A tryptophan on a strand of the target, a protein of the sarcosine oxidase gamma subunit family, marked the spot where the N-terminus of an 80-residue minibinder lay. None of these binders was made or assayed, and all structures and effects on binding were predictions.

Target sequence: MAEPTTDARVSPLAHLAERMRAAAVTGARGVTLTEWPFLTMVNLRVDPAAEAADRVEKALGTPLPRQCGHTTTTGPHTVVWLGPDEWLVLSQAEATAVTAELREALDGAPGSVVDVSANRTTLELSGPAARQVLEKGCPLDLHPRAFGPGRAVSTTVGPVAVLLWQTDDAPTYRLFPRSSFADHLARWLIDAISEYRGPEVA

Starting binder: GFPYAKFFIEQLKEEGVPLKRTVKDIIILSEAVKEFAKEQGIKNPGNYDDYLQRQVREKFKKSPELRKEFAKKVKELKSR

Structure prediction before any mutation:
Amino acid sequence: MAEPTTDARVSPLAHLAERMRAAAVTGARGVTLTEWPFLTMVNLRVDPAAEAADRVEKALGTPLPRQCGHTTTTGPHTVVWLGPDEWLVLSQAEATAVTAELREALDGAPGSVVDVSANRTTLELSGPAARQVLEKGCPLDLHPRAFGPGRAVSTTVGPVAVLLWQTDDAPTYRLFPRSSFADHLARWLIDAISEYRGPEVA
Amino acid sequence: GFPYAKFFIEQLKEEGVPLKRTVKDIIILSEAVKEFAKEQGIKNPGNYDDYLQRQVREKFKKSPELRKEFAKKVKELKSR
């Protein structure tokens, strides 16, 4: 049996890993920033009214969300609504395993399954001050009554387009910039976090 | 950084209980984390899987010896 090859990939933000770690603020008003590179992301298109969508939902183990800003989650997968016939499948499983199962479920029906894992990276922003950090440059109403765990929308943070997903009520956010814009977003976030290191003097 | 599944798979590898990132193995991992967290008294009042995985990872950082108990849980679930 052949041995697996060594993973030689370098993440888009590897050069900022120490700076992101050093930027962390601890305590009751703390916030952390971390890159999670190489997470599986698969773009799925299928007609939501077709039998193929039922087979896809069975393969995923969860319904496809049907409303903007909604997600569905099961053990390995979270499915994010991107449009009436388009979803992003986020997964802890390997992209090849996920694409194979989804393509089998489509079974030649109209639609598409595309591994887009290399197109984006993932930043995680978490802690009591995380919402306030985002509010410095995100146009969404992030108040818990308007945006909460399980919600994911396309928006901007500073000048960078992202998919923004809230995963819990800590709060924890995952931001998915295109890889080419990840450095700019990370630097923006590091700067925004720095304003929480101590009280401002009037 | 690295994904939570990658962290847990590496801990299990150290205990001689290999998992891969197949869909089946990730389902087993998710169930193992939930059952282990319950046994350890880790609360998840919002019922968020990502939060729970993070809390269990932090527990392993504080008490590395607990990965043997986690590996036993994974073995149990693989045999169900």
């Amino acid at each position: 049996m052949a041995e697996p090859t060594t993973d030689a990939r370098v993440s888009p933000l590897a050069h900022l890993a120490e700076r992101m770690r050093a930027a962390a603020v601890t305590g009751a008003r703390g916030v952390t920033l971390t890159e999670w590179p190489f997470l599986t992301m698969v773009n799925l298109r299928v007609d939501p009214a077709a039998e193929a969508a039922d087979r896809v939902e069975k393969a995923l183990g969860t319904p496809l969300p049907r409303q903007c800003g909604h997600t569905t989650t099961t053990g390995p997968h979270t499915v994010v609504w991107l449009g009436p016939d388009e979803w992003l499948v986020l997964s802890q499983a390997e992209a090849t395993a996920v694409t194979a199962e989804l393509r089998e479920a489509l079974d030649g029906a109209p639609g598409s399954v595309v591994d887009v894992s290399a197109n984006r990276t993932t930043l995680e922003l978490s802690g009591p001050a995380a919402r306030q950090v985002l509010e410095k440059g995100c146009p969404l109403d992030l108040h818990p009554r308007a945006f909460g765990p399980g919600r994911a929308v396309s928006t901007t943070v500073g000048p960078v387009a992202v998919l923004l997903w809230q995963t819990d009520d800590a709060p924890t956010y995952r931001l998915f910039p295109r890889s080419s814009f990840a450095d700019h977003l990370a630097r923006w976030l590091i700067d925004a976090i720095s304003e929480y290191r101590g009280p401002e003097v009037a | 950084g690295f994904p939570y599944a990658k962290f847990f798979i590496e801990q299990l590898k150290e205990e001689g209980v290999p998992l891969k990132r197949t869909v089946k193995d990730i389902i087993i991992l998710s169930e193992a984390v939930k059952e282990f967290a319950k046994e350890q008294g880790i609360k998840n009042p919002g019922n968020y899987d990502d939060y729970l995985q993070r809390q269990v990872r932090e527990k392993f950082k504080k008490s590395p010896e607990l990965r043997k108990e986690f590996a036993k849980k994974v073995k149990e679930l693989k045999s169900r």

That tryptophan, W36, met binder P3 and Y4, while binder A5 rested on target Q92. From a loop, binder R21 hydrogen-bonded to target T40 and the backbone of Q92 to E94, and paired with the charge of E94. On helix 2, V23 met target E101, and I26 and I27 lay against target P76. Loop residue Y48 covered target P149, D168 and D169, and on helix 3, D50 and R54 formed salt bridges with target R174 and D168, respectively. Each round applied swaps to the parent, the best binder so far.

Round 1, Y4Q/I27L, came out behind in the prediction. The swaps removed the helix 1 ring that had rested on target W36 and reshaped the helix 2 side chain beside target P76. Losing aromatic packing may have mattered, but the variant could not be placed reliably, so its contacts were unknown.

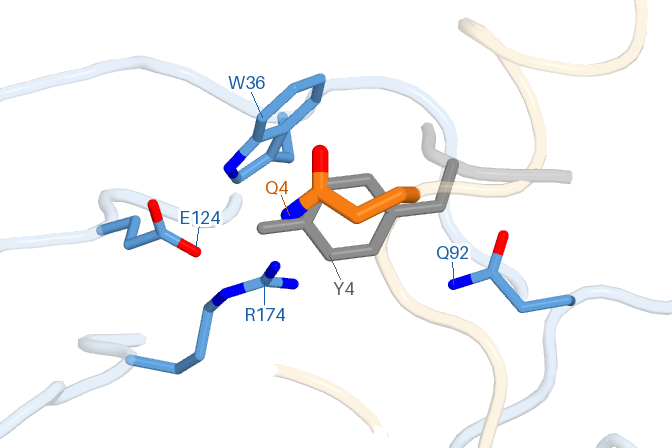
Y4Q near target W36, Q92, E124 and R174, with the old side chain gray, the new one orange and target residues blue. Dashes in these pictures mark polar contacts in a single prediction; the text goes by what most predictions agree on, which may be fewer bonds.

With A5E/V23N/R54E/R57I in round 2, the modelled interface deteriorated. No dependable binding geometry emerged. R54 had engaged target D168 and T172, and a glutamate facing the aspartate would probably be repelled, although the other swaps could have contributed.

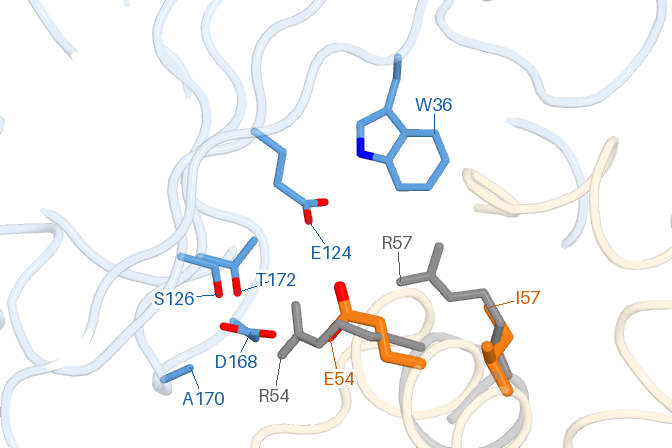
R54E and R57I laid onto the parent's pose, near target W36, D168 and T172.

Round 3 tried F2W/Y4R/Q53T/R54N, which fell behind the parent in the prediction. Its position on the target was uncertain. F2 and Q53 had made little contact, so the likelier costs were the Y4 ring on target W36 and the R54 charge opposite target D168.

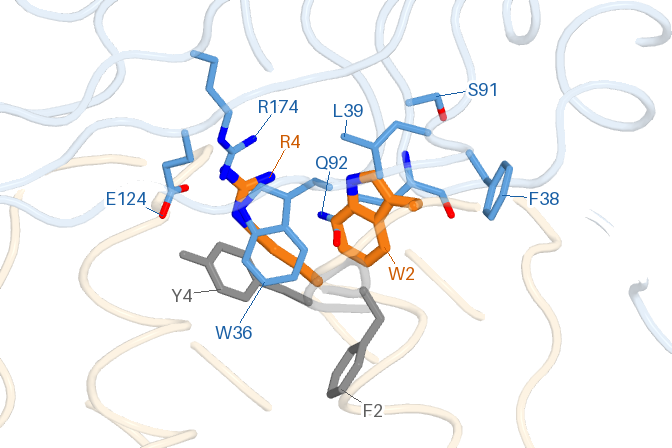
F2W and Y4R laid onto the parent's pose, near target W36, L39 and R174.

F2I/Y4T/A5S/R21F followed in round 4, and the modelled interface deteriorated. A phenylalanine side chain could offer neither the hydrogen bonds of R21 nor its salt bridge to target E94. That was a plausible cause, but Y4 also lost its ring, and there was no trustworthy complex to inspect.

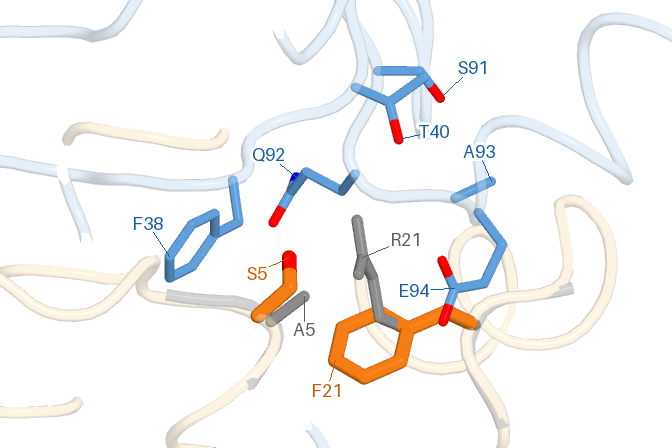
R21F and A5S laid onto the parent's pose, near target T40, Q92, A93 and E94.

In round 5, V23N/I26M/D50E/R54K came out about level in the prediction, and the parent stayed. N23 added a hydrogen bond to target E101, M26 covered the same patch as isoleucine, and E50 kept the salt bridge to target R174. K54 only grazed target D168 and T172, while new hydrogen bonds appeared elsewhere, including one from binder Q53 to target Q92. Gains and losses may have cancelled.

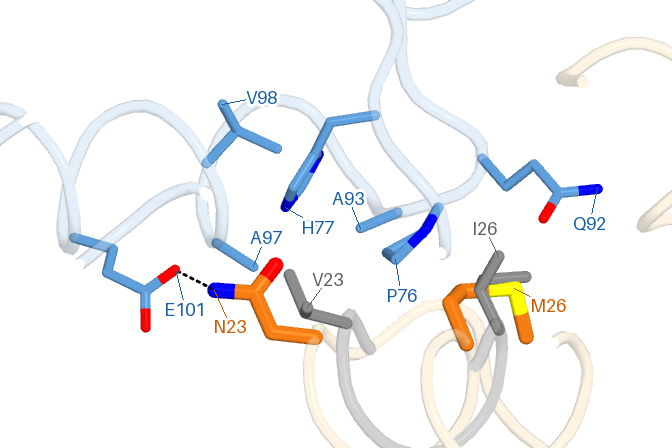
V23N and I26M among target P76, Q92, A93, A97 and E101.

Round 6 brought A5S/I26E/R54T, and the modelled interface deteriorated. The variant found no convincing placement. It put a charge where I26 had lain against target P76, Q92 and A93, and removed the arginine that paired with target D168; either could have been costly.

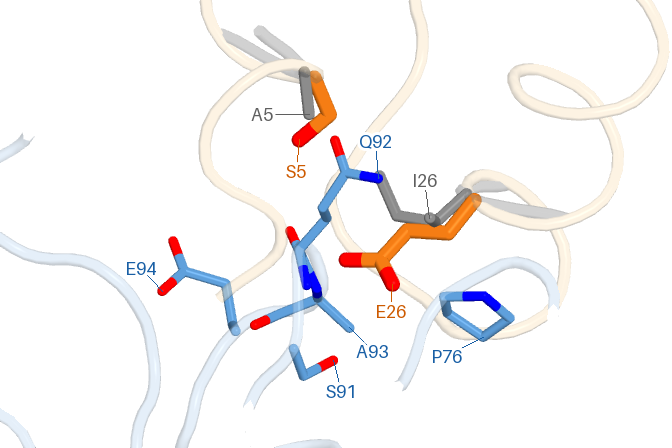
I26E and A5S laid onto the parent's pose, near target P76, Q92 and A93.

A5N/R21H/R57Y, in round 7, came out behind in the prediction. Histidine, shorter than arginine and mostly neutral, probably could not reproduce the links from R21 to target T40 and E94. With the variant's contacts unresolved, that remained an inference.

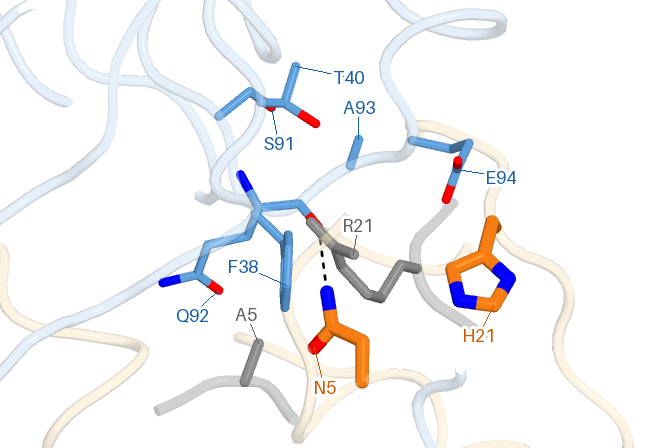
R21H and A5N beside target T40, Q92, A93 and E94.

Round 8 introduced F2Y/V23W, and the modelled interface improved greatly, making this the new parent. Where valine had met only target E101, W23 reached L60, H77, V89 and V98 and made a backbone hydrogen bond to H77. The binder shifted, bringing I26 and I27 against target H77 and separating R54 from target D168 and T172. Y2 merely brushed target E35 and P37. A large indole settling on a mostly hydrophobic patch was the likelier explanation, though neither swap was tried alone.

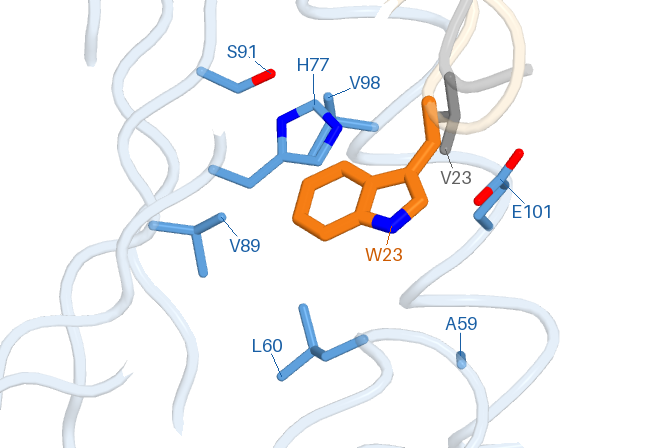
V23W among target L60, H77, V89, V98 and E101.

In round 9, R21L/Y48R came out far behind in the prediction. In the parent, R21 had held target Q92 to E94, and Y48 had lain on target T167 and D168 while hydrogen-bonding to the D169 backbone. The variant had no reliable pose. Nearby acidic residues might seem to invite an arginine at 48, but any such attraction apparently failed to make up for what the loops had lost.

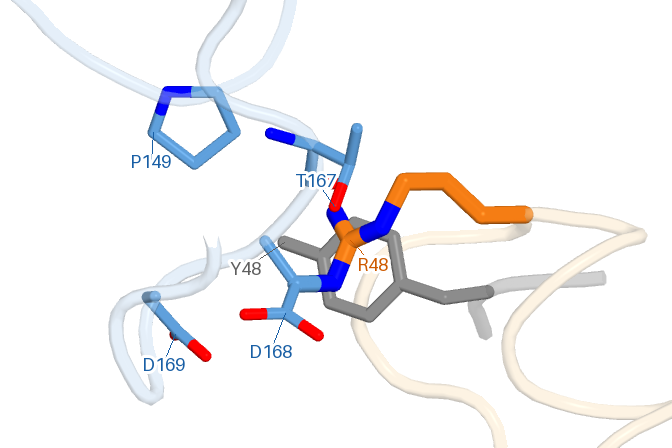
Y48R beside target P149, T167, D168 and D169.

Round 10 made the single swap I27Y, and the modelled interface deteriorated. Isoleucine had touched target H77; tyrosine also reached P76 and hydrogen-bonded to H77 and the L60 backbone. However, the binder moved, W23 lost target V89 and its hydrogen bond to H77, and I26 came off H77. The local gain seemed to come at the expense of its neighbours on helix 2.

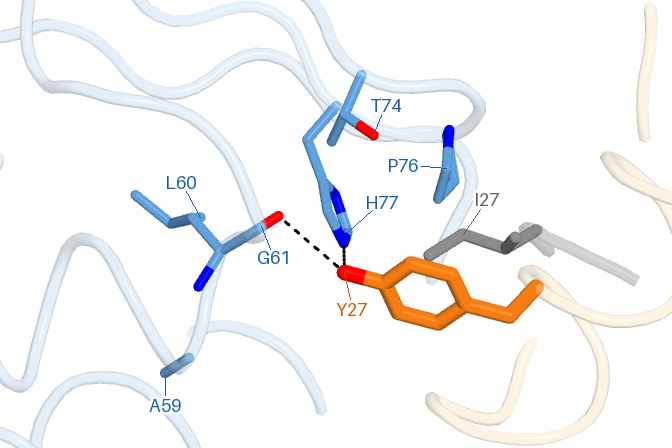
I27Y beside target L60, P76 and H77.

Round 11 made the single swap G46Y, which came out ahead in the prediction and was kept. The loop glycine had had no lasting contact, whereas tyrosine lay against target P149 and D168 and hydrogen-bonded to the side chain and backbone of D169. The pose shifted too: R21 gained hydrogen bonds to target T40 and the A93 backbone, while Y4 left target W36. Giving this loop position a ring that could reach the target probably outweighed the losses.

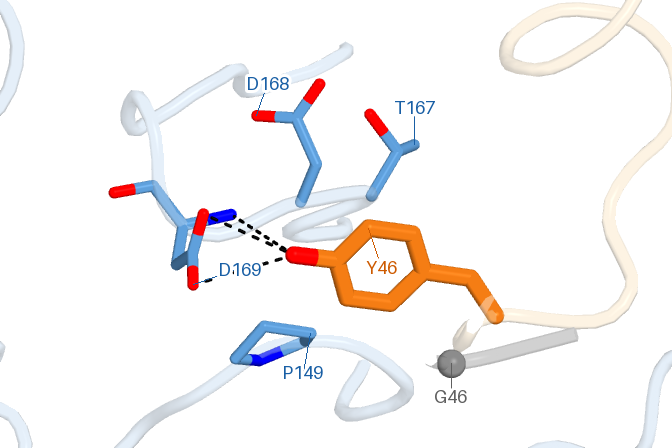
G46Y near target P149, D168 and D169, with the old binder laid onto the new pose.

With Y2L/I26M/I27Y/Y48I in round 12, the modelled interface improved, and the whole set was carried forward. L2 settled against target L90, S91 and Q92, where Y2 had only skimmed L39, and M26 kept the contacts of isoleucine. I27 had by then lost steady contact; Y27 lay on target P76 and H77 and hydrogen-bonded to H77 and the backbone of A59 and L60. I48 gave up the tyrosine's contacts with target T73, W165 and R174 and sat on P149 and T167. The contrast with round 10 suggested that the value of I27Y depended on its surroundings, or that its companions supplied the gain.

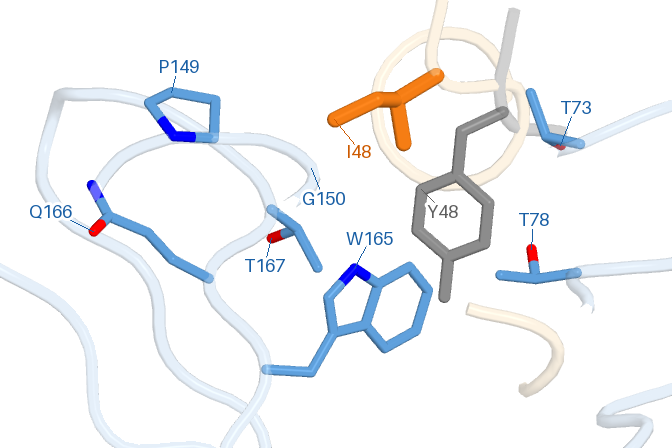
Y48I among target T73, P149, W165 and T167.

Y46W/N47G/D49N came out ahead in the prediction in round 13 and became the parent. W46 still covered target P149, D168 and D169 but lacked the tyrosine's hydrogen bonds, suggesting that ring surface mattered more there than the hydroxyl. Position 47 remained marginal to the interface. N49, on helix 3, kept a hydrogen bond to the target G75 backbone and lost the one to T73, while binder Y27 gained contact with G75. These contacts did not clearly explain the improvement.

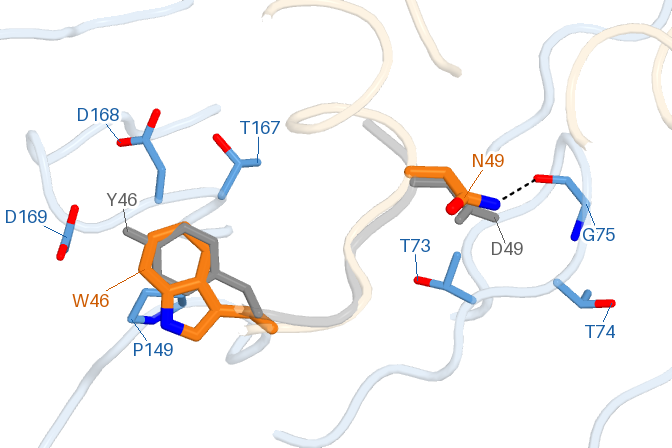
Y46W and D49N near target T73, G75, P149, D168 and D169.

In round 14, with M26Y/Y27V/R54K, the modelled interface deteriorated sharply. No credible complex was obtained. Valine could not supply the hydrogen bonds that Y27 had made to target H77 and the L60 backbone, and tyrosine at 26 may have crowded target P76, Q92 and A93. R54K also put at risk the salt bridge to target D168, present again in this parent, although that swap had been tolerated among those of round 5.

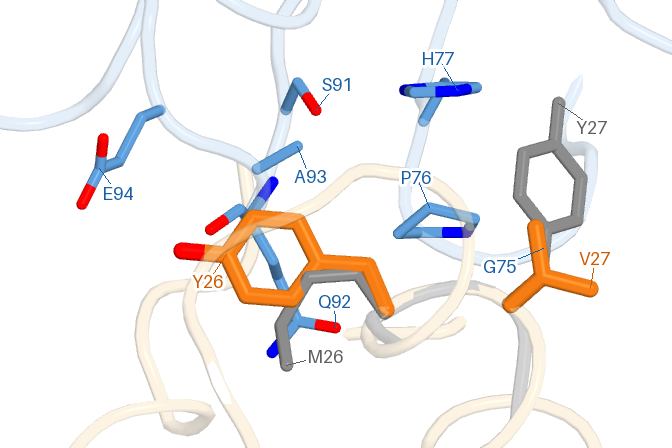
Y27V and M26Y laid onto the parent's pose, near target P76, H77, Q92 and A93.

Round 15, R21K/W46E, landed far behind in the prediction. K21 stayed against target A93 and E94 and kept the backbone pairing with E94, but lost the hydrogen bonds to T40 and the Q92 backbone, so charge alone did not reproduce the arginine's contacts. E46 retained only target P149, plausibly because D168 and D169 repelled it. The cost could not be divided between the swaps.

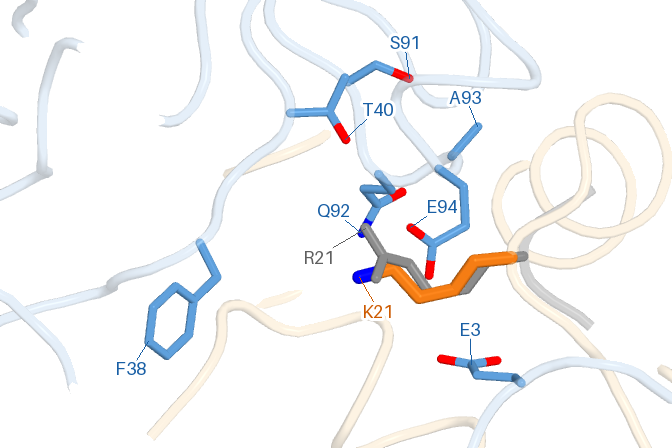
R21K beside target T40, Q92, A93 and E94.

Round 16 tried Y27M/I48M, and the modelled interface deteriorated. M27 touched only target P76, losing G75, H77 and the tyrosine's hydrogen bonds. M48 kept target T167 and exchanged P149 for G150 and W165. The loss at 27 looked the more likely cause, though it was not isolated.

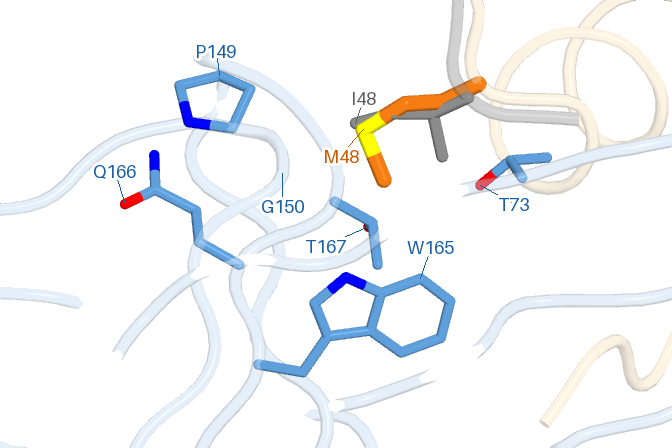
I48M among target P149, G150, W165 and T167.

The best design overall was the one from round 13, which differed from the start by F2L/V23W/I26M/I27Y/G46W/N47G/Y48I/D49N. It came out far ahead of the starting binder in the prediction, and its interface was modelled with confidence.

Final binder: GLPYAKFFIEQLKEEGVPLKRTWKDMYILSEAVKEFAKEQGIKNPWGINDYLQRQVREKFKKSPELRKEFAKKVKELKSR

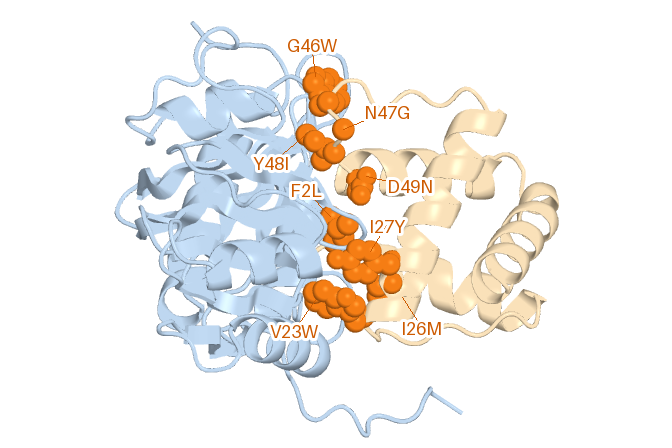
The whole final complex, with the target pale blue, the binder pale orange and the side chains that differ from the start as orange spheres.

Taken together, the predictions favored large aromatic side chains on two patches of this target: tryptophan at binder position 23, against target L60, H77, V98 and E101, and tyrosine or tryptophan at 46, over target P149, D168 and D169. Only the benefit of tyrosine at 46 was shown by a lone swap. Along helix 2, the favored designs had isoleucine or methionine at 26 and, once the surrounding positions had changed, a tyrosine at 27 that hydrogen-bonded to target H77 and the L60 backbone. Tyrosine or isoleucine served at 48, near target T167.

The preferred polar anchors were arginine at 21 for target T40 and the Q92 to E94 stretch, an acidic residue at 50 for target R174 and, less certainly, arginine at 54 for target D168 and T172. The predictions disfavored every variant that replaced R21, even with lysine, along with those that removed the ring at 4, put glutamate at 26, 46 or 54, or traded an established Y27 for an aliphatic residue, although each of those changes came in company with other swaps.